Interviewer: A leucine on one helix sits amid the site on our target, a DUF4332 domain-containing protein.

The target reads: MASYSIVAIEGIGAVFAEKLKAAGVTTTEKLLERGKDPKGRKELALVSGVDEARILKWTNMADLMRIKGIAEEYSELLEAAGVDTVKELRNRKPANLTKALADVNEKRKLVRALPPESVVTGWIEQAKSLPPMMTY

The starting 64-residue minibinder reads: GPPPKPGPNGEPETADQTRERARRIREYYEGQTDPDDKELLARAKPVLAEAIRIYEEKDAAAAQ

Modelled complex:
Amino acid sequence: MASYSIVAIEGIGAVFAEKLKAAGVTTTEKLLERGKDPKGRKELALVSGVDEARILKWTNMADLMRIKGIAEEYSELLEAAGVDTVKELRNRKPANLTKALADVNEKRKLVRALPPESVVTGWIEQAKSLPPMMTY
Amino acid sequence: GPPPKPGPNGEPETADQTRERARRIREYYEGQTDPDDKELLARAKPVLAEAIRIYEEKDAAAAQ
């Protein structure tokens, strides 16, 4: 499983990263392990002092970043296009998702280079093969 | 009542603030009978203790 520093997640700045670090979470792998289920998210929010909504959002982004080629900007782009989780990603059609990403980015300018459909297809295929981790 | 929700802060915590948060969490959850709440407190205690040590070190470094 790919693992990055938690500051690779858009929206996690130095102060939030420090709060997560003090709670034992320094990587996307640890964030996913701690935040993958509702009990874990509640616990992490309490011990870190970070609100549960942020914990959930960032854990979903960590889940998406298990997919090779999805980095911090693309996980935020996917969320903005209505793809918050690996489960949602695996159920998208590549051409429809590619267009949705372009439409969202035109409005919000989240990335400088859009993923071509061939890249999006690869993400969807990886999402179909990954074991599910998130519960709600 | 339940512990206060964590504030909407990107503000740093001091060790005193972390100790107070740990105290309120313990106080609330020690009164609960739900097995999930008991498990949460058991899991949170060592993490909070370590967080307090981390913030104590940070506070001491900032005073230098």

How do they meet?

Designer: That leucine, target Leu46, lies against binder Ile25, Tyr29 and Leu40. The binder's second helix runs on across target Val47, Ala23 and Ala22, while its opening loop reaches target Val15 and Lys19. All structures and binding outcomes here are computed predictions, not measurements.

Interviewer: Binder Glu27, in the first helix, has no steady target contact. Is Glu27Ala predicted to strengthen or weaken binding?

Designer: To weaken it greatly, leaving no reliable bound arrangement. The contacts don't explain this; perhaps the glutamate supports the binder's own fold.

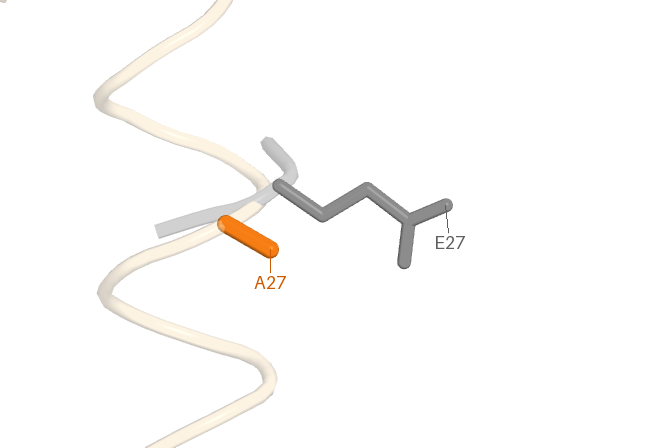
Glu27Ala is overlaid on the earlier pose, old side chain gray and new orange, with no target residue near enough to appear in blue. The close-ups each come from a single predicted structure, whose polar contacts are dashed; the text counts only contacts that most of the models share.

Interviewer: Binder Asn9, in the loop, grazes target Phe16, and Ile54, in the second helix, rests on target Ala22. Weaker or stronger with Asn9Lys and Ile54Ser?

Designer: Much weaker, by prediction, with no dependable placement. Serine may give up a nonpolar contact, or lysine may suit the loop poorly; the effects can't be separated.

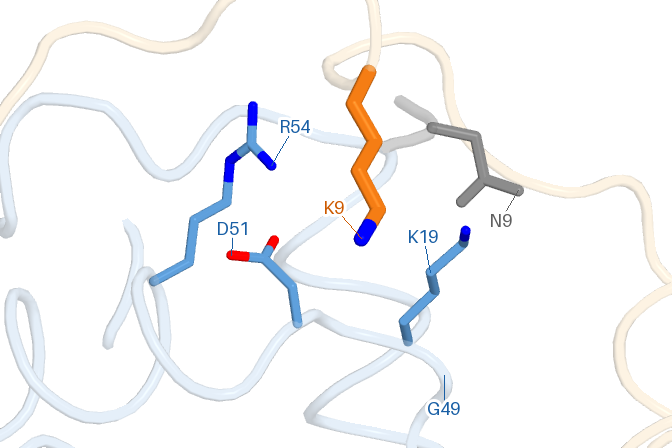
Asn9Lys is overlaid on the earlier pose beside target Lys19, Gly49, Asp51 and Arg54.

Interviewer: Binder Arg21, in the first helix, hydrogen-bonds to the backbone of target Leu46 and Val47 and touches Gly49. Is the Arg21Leu candidate a stronger binder?

Designer: No, it's predicted to be far weaker, and its position becomes uncertain. Leucine's side chain cannot donate hydrogen bonds, so an anchor is probably lost.

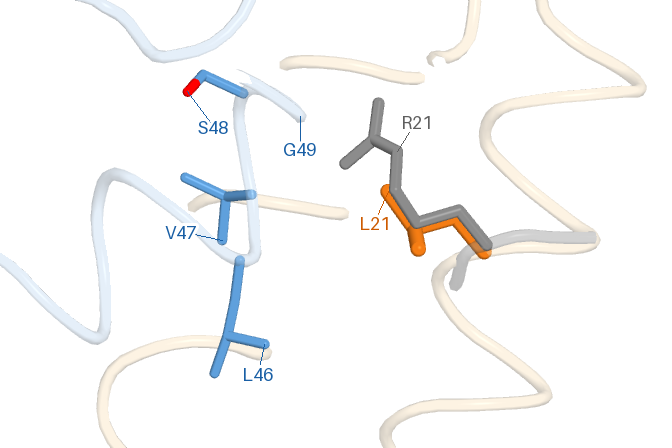
Arg21Leu is shown with target Leu46, Val47, Ser48 and Gly49.

Interviewer: The binder's loop residue Pro12 lies on target Val15, and its first-helix Tyr29 on target Leu46. With Pro12Phe and Tyr29Phe, does it hold on as well as before?

Designer: No, far less well in the prediction, with no convincing docking. Losing proline's stiffness or tyrosine's hydroxyl could be responsible.

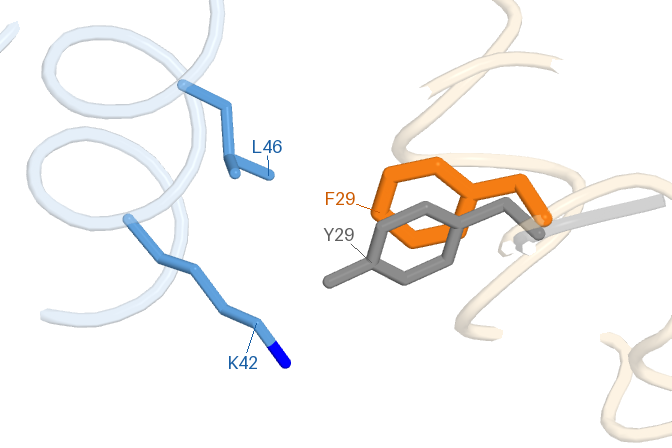
Tyr29Phe is overlaid on the earlier pose beside target Lys42 and Leu46.

Interviewer: Binder Thr18, in the first helix, makes no lasting target contact. What consequence does Thr18Phe have?

Designer: Predicted binding becomes stronger, and this candidate becomes the incumbent, the design that later replacements build on. The ring only brushes target Val47. Elsewhere, binder Glu13 and Glu39 gain salt bridges to target Lys19 and Lys39 respectively, and binder Leu40 meets target Glu43. Binder Asp36 loses its bridge to target Lys39, while binder Arg21 and Arg43 stop packing against target Gly49 and Glu43 respectively. The benefit may come from a subtle reseating of the interface.

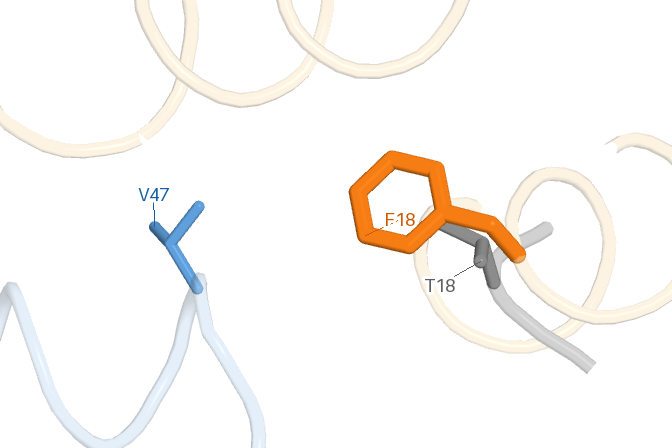
Thr18Phe is shown with target Val47.

Interviewer: Binder Lys58, late in the second helix, lies against target Glu18 in a salt bridge. Is Lys58Arg predicted to strengthen or weaken binding?

Designer: Neither; it stays about the same, so the incumbent keeps lysine. Arginine makes the same contacts, suggesting that either positive side chain serves.

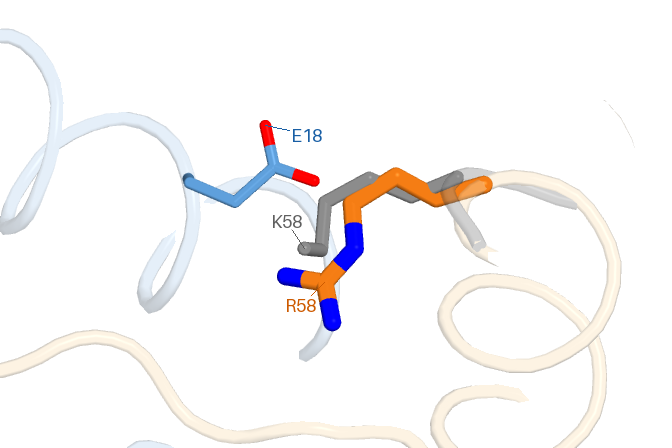
Lys58Arg is shown with target Glu18.

Interviewer: Binder Ala51, on that helix, touches target Ala22. Weaker or stronger with Ala51Met?

Designer: Neither, as modelled, so it isn't kept. Methionine spans target Ala22, Ala23 and Val47, but the binder's own Val47 loses touch with target Ala23, possibly offsetting the gain.

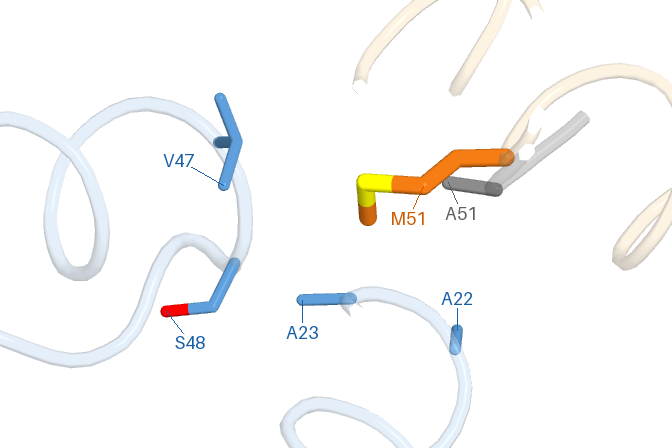
Ala51Met is shown with target Ala22, Ala23, Val47 and Ser48.

Interviewer: Binder Pro6, in the loop, sits against target Gly49, and binder Ile54 against target Ala22. Do Pro6Ser and Ile54Arg make a stronger binder?

Designer: No, a weaker one is predicted. Arginine still touches target Ala22 and adds a hydrogen bond to its backbone, while serine leaves target Gly49 and merely skims Lys19. A looser loop might outweigh the new bond, though neither replacement is tested alone.

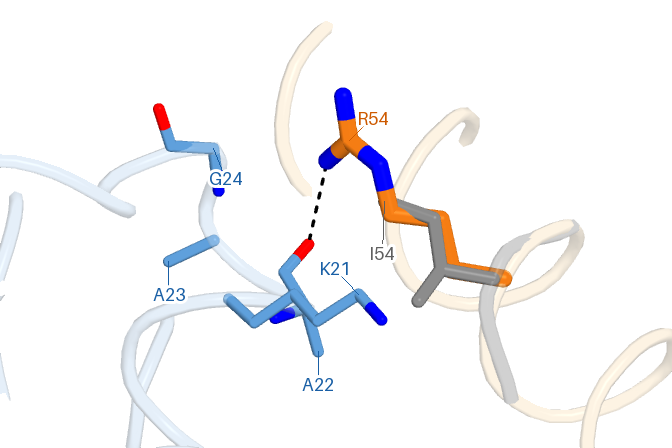
Ile54Arg is shown with target Lys21, Ala22, Ala23 and Gly24.

Interviewer: Binder Gly10, in the loop, lightly touches target Val15, Phe16 and Lys19. Does the Gly10Asp candidate hold on as well as before?

Designer: Yes, about as well by prediction, and the incumbent stays. Aspartate grazes target Val15 and Phe16, and binder Glu13 loses its bridge to target Lys19. There seems to be room for a side chain, but little reward.

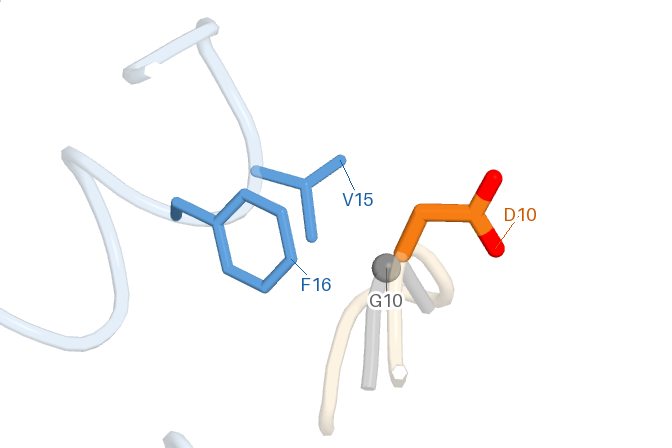
Gly10Asp is shown with target Val15 and Phe16.

Interviewer: Binder Tyr55, in the second helix, leans on target Ala22. What does Tyr55His do to binding?

Designer: Computed binding becomes much weaker. Histidine still reaches target Ala22, but binder Ala51 no longer does. Binder Val47 also parts from target Ala23, and binder Glu13 from target Lys19. The larger, less polar tyrosine probably helps seat its neighbours.

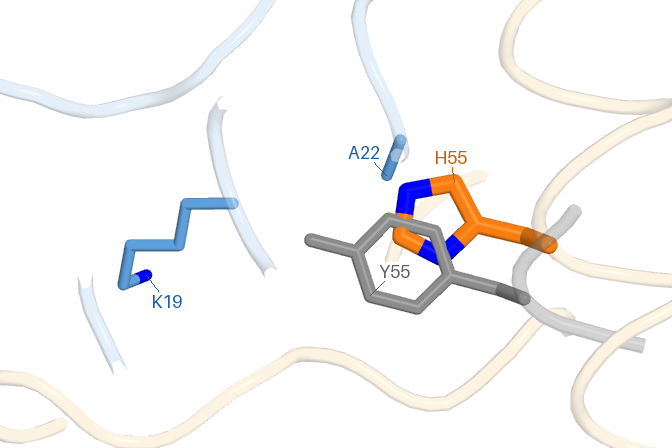
Tyr55His is shown with target Lys19 and Ala22.

Interviewer: Back to binder Tyr29, which covers target Leu46. Is Tyr29Leu predicted to strengthen or weaken binding?

Designer: To weaken it sharply. The new leucine hardly reaches target Leu46, so being nonpolar seems insufficient without tyrosine's reach. The earlier paired phenylalanine replacement leaves open whether the hydroxyl matters too.

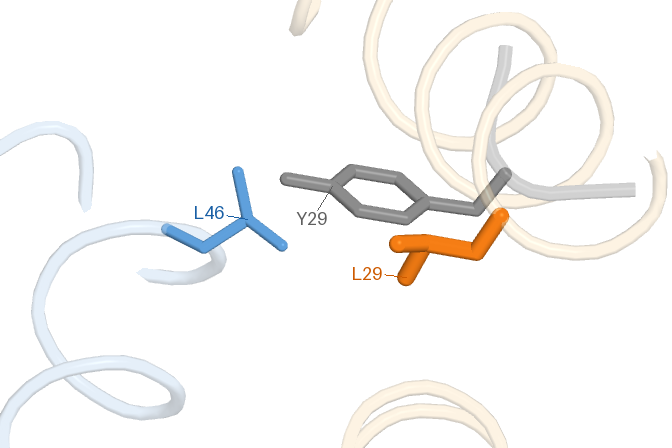
Tyr29Leu is shown with target Leu46.

Interviewer: Binder Ala51 still touches target Ala22, and binder Lys58 pairs with target Glu18. Weaker or stronger with Ala51Met and Lys58Arg together?

Designer: Stronger in the prediction, so both join Phe18 in the incumbent. Methionine covers target Ala22, Ala23 and Val47, and arginine keeps the packing and salt bridge at target Glu18. Each is neutral alone, and their contacts don't explain the joint gain. Perhaps arginine's reach lets the helix accommodate methionine better.

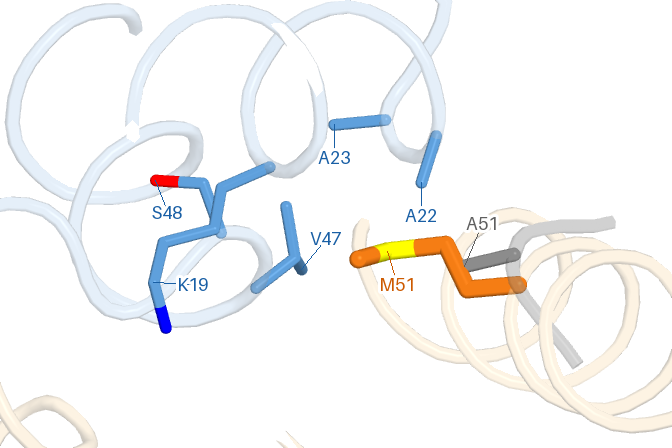
Ala51Met is shown with target Lys19, Ala22, Ala23, Val47 and Ser48.

Interviewer: Binder Met51 now covers that patch, and binder Pro8, in the loop, brushes target Lys19. Is the candidate with Pro8Ala and Met51Leu a stronger binder?

Designer: No, it's expected to be far weaker, with no trustworthy pose. Branched leucine may fit less well than flexible methionine, or alanine may slacken the loop.

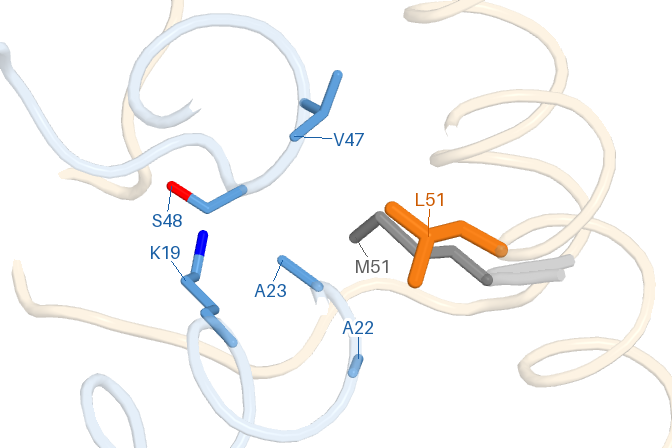
Met51Leu is shown with target Lys19, Ala22, Ala23, Val47 and Ser48.

Interviewer: Binder Ile25, in the first helix, presses on target Leu46. Does the Ile25Arg candidate hold on as well as before?

Designer: No, its predicted hold is far poorer, and no clear binding mode emerges. A long, charged side chain likely disrupts the nonpolar packing around that leucine.

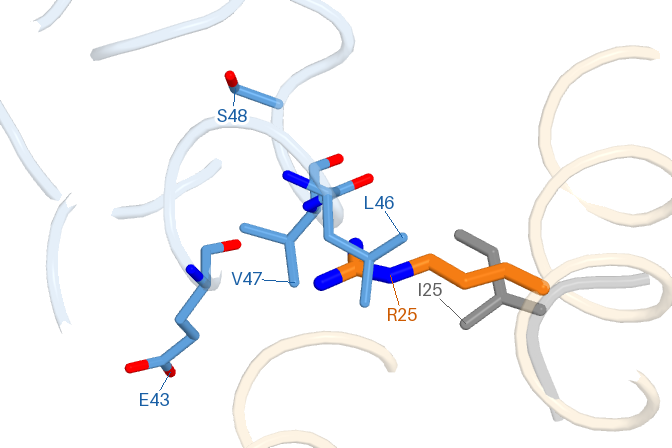
Ile25Arg is overlaid on the earlier pose beside target Glu43, Leu46, Val47 and Ser48.

Interviewer: The binder's loop residue Glu13 bridges to target Lys19, and its second-helix Leu40 nestles among target Lys42, Glu43 and Leu46. What consequence do Glu13Ala and Leu40Phe have?

Designer: Modelled binding becomes much weaker, and the binder can't be placed reliably. Alanine cannot form the salt bridge, and phenylalanine may crowd a snug spot; either could account for it.

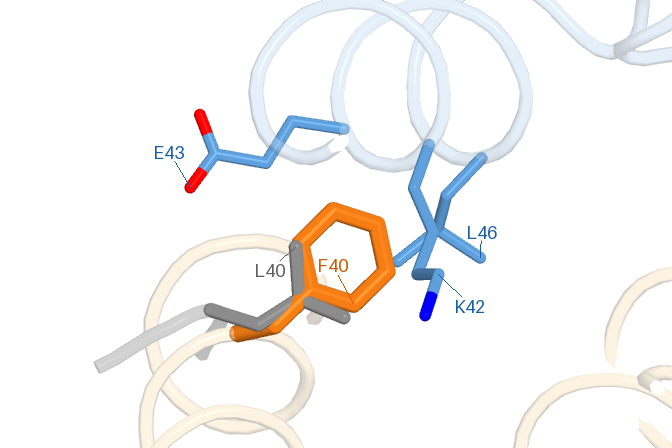
Leu40Phe is shown with target Lys42, Glu43 and Leu46.

Interviewer: In this incumbent, binder Gly10 still skims target Val15, Phe16 and Lys19. Is Gly10Asp predicted to strengthen or weaken binding here?

Designer: Neither; predicted binding is about level, so glycine stays. Aspartate now settles against target Phe16, but a charged group probably gains little from a nonpolar ring.

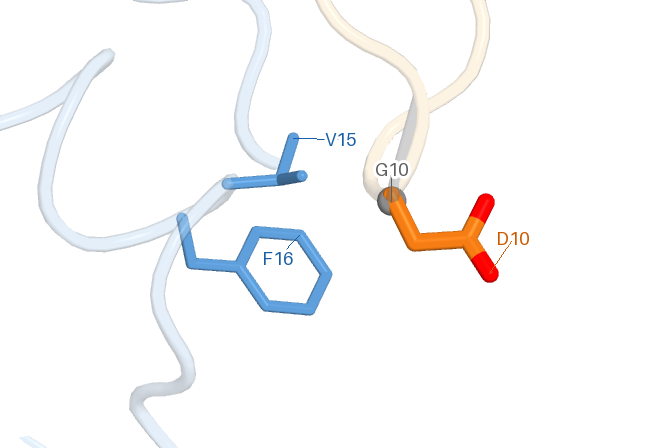
Gly10Asp is shown beside target Val15 and Phe16.

Interviewer: Which design comes out best overall?

Designer: The one carrying Thr18Phe, Ala51Met and Lys58Arg. It is predicted to bind far better than the start, with a confidently modelled interface.

Its sequence is: GPPPKPGPNGEPETADQFRERARRIREYYEGQTDPDDKELLARAKPVLAEMIRIYEERDAAAAQ

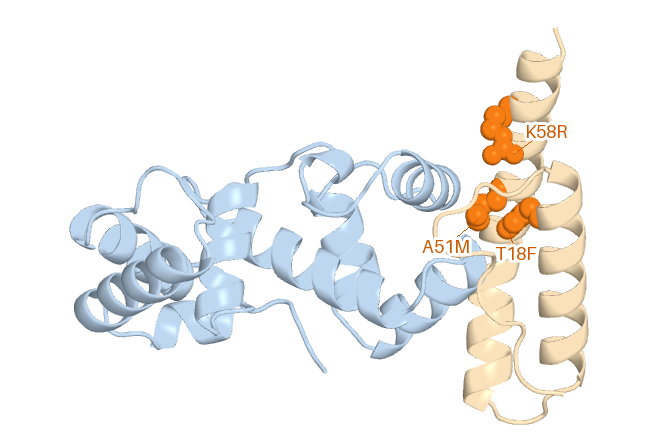
The final complex shows the target in pale blue and the binder in pale orange, with side chains that differ from the start as orange spheres.

Interviewer: So what does this target want from a binder?

Designer: The predictions favor nonpolar cover for target Leu46 from binder Ile25, Tyr29 and Leu40, with binder Arg21 hydrogen-bonding to the target backbone there. Around target Ala22, they favor binder Tyr55, and Met51 when accompanied by Arg58, which pairs with target Glu18. Binder Phe18 helps, apparently indirectly.

The best design also lays binder Val47 and Leu48 against target Val47, and hydrogen-bonds binder Asn9 to target Asp51. Its charges complement the target's: binder Glu13 meets target Lys19, binder Asp36 and Glu39 meet target Lys39, and binder Arg43 meets target Glu43. None of these is tested alone.

On the binder, the predictions argue against leucine at 21 or 29, arginine at 25, histidine at 55, and alanine at 27, even though that position lies off the interface. They also favor keeping the loop prolines, more tentatively, since each proline replacement comes paired with another change.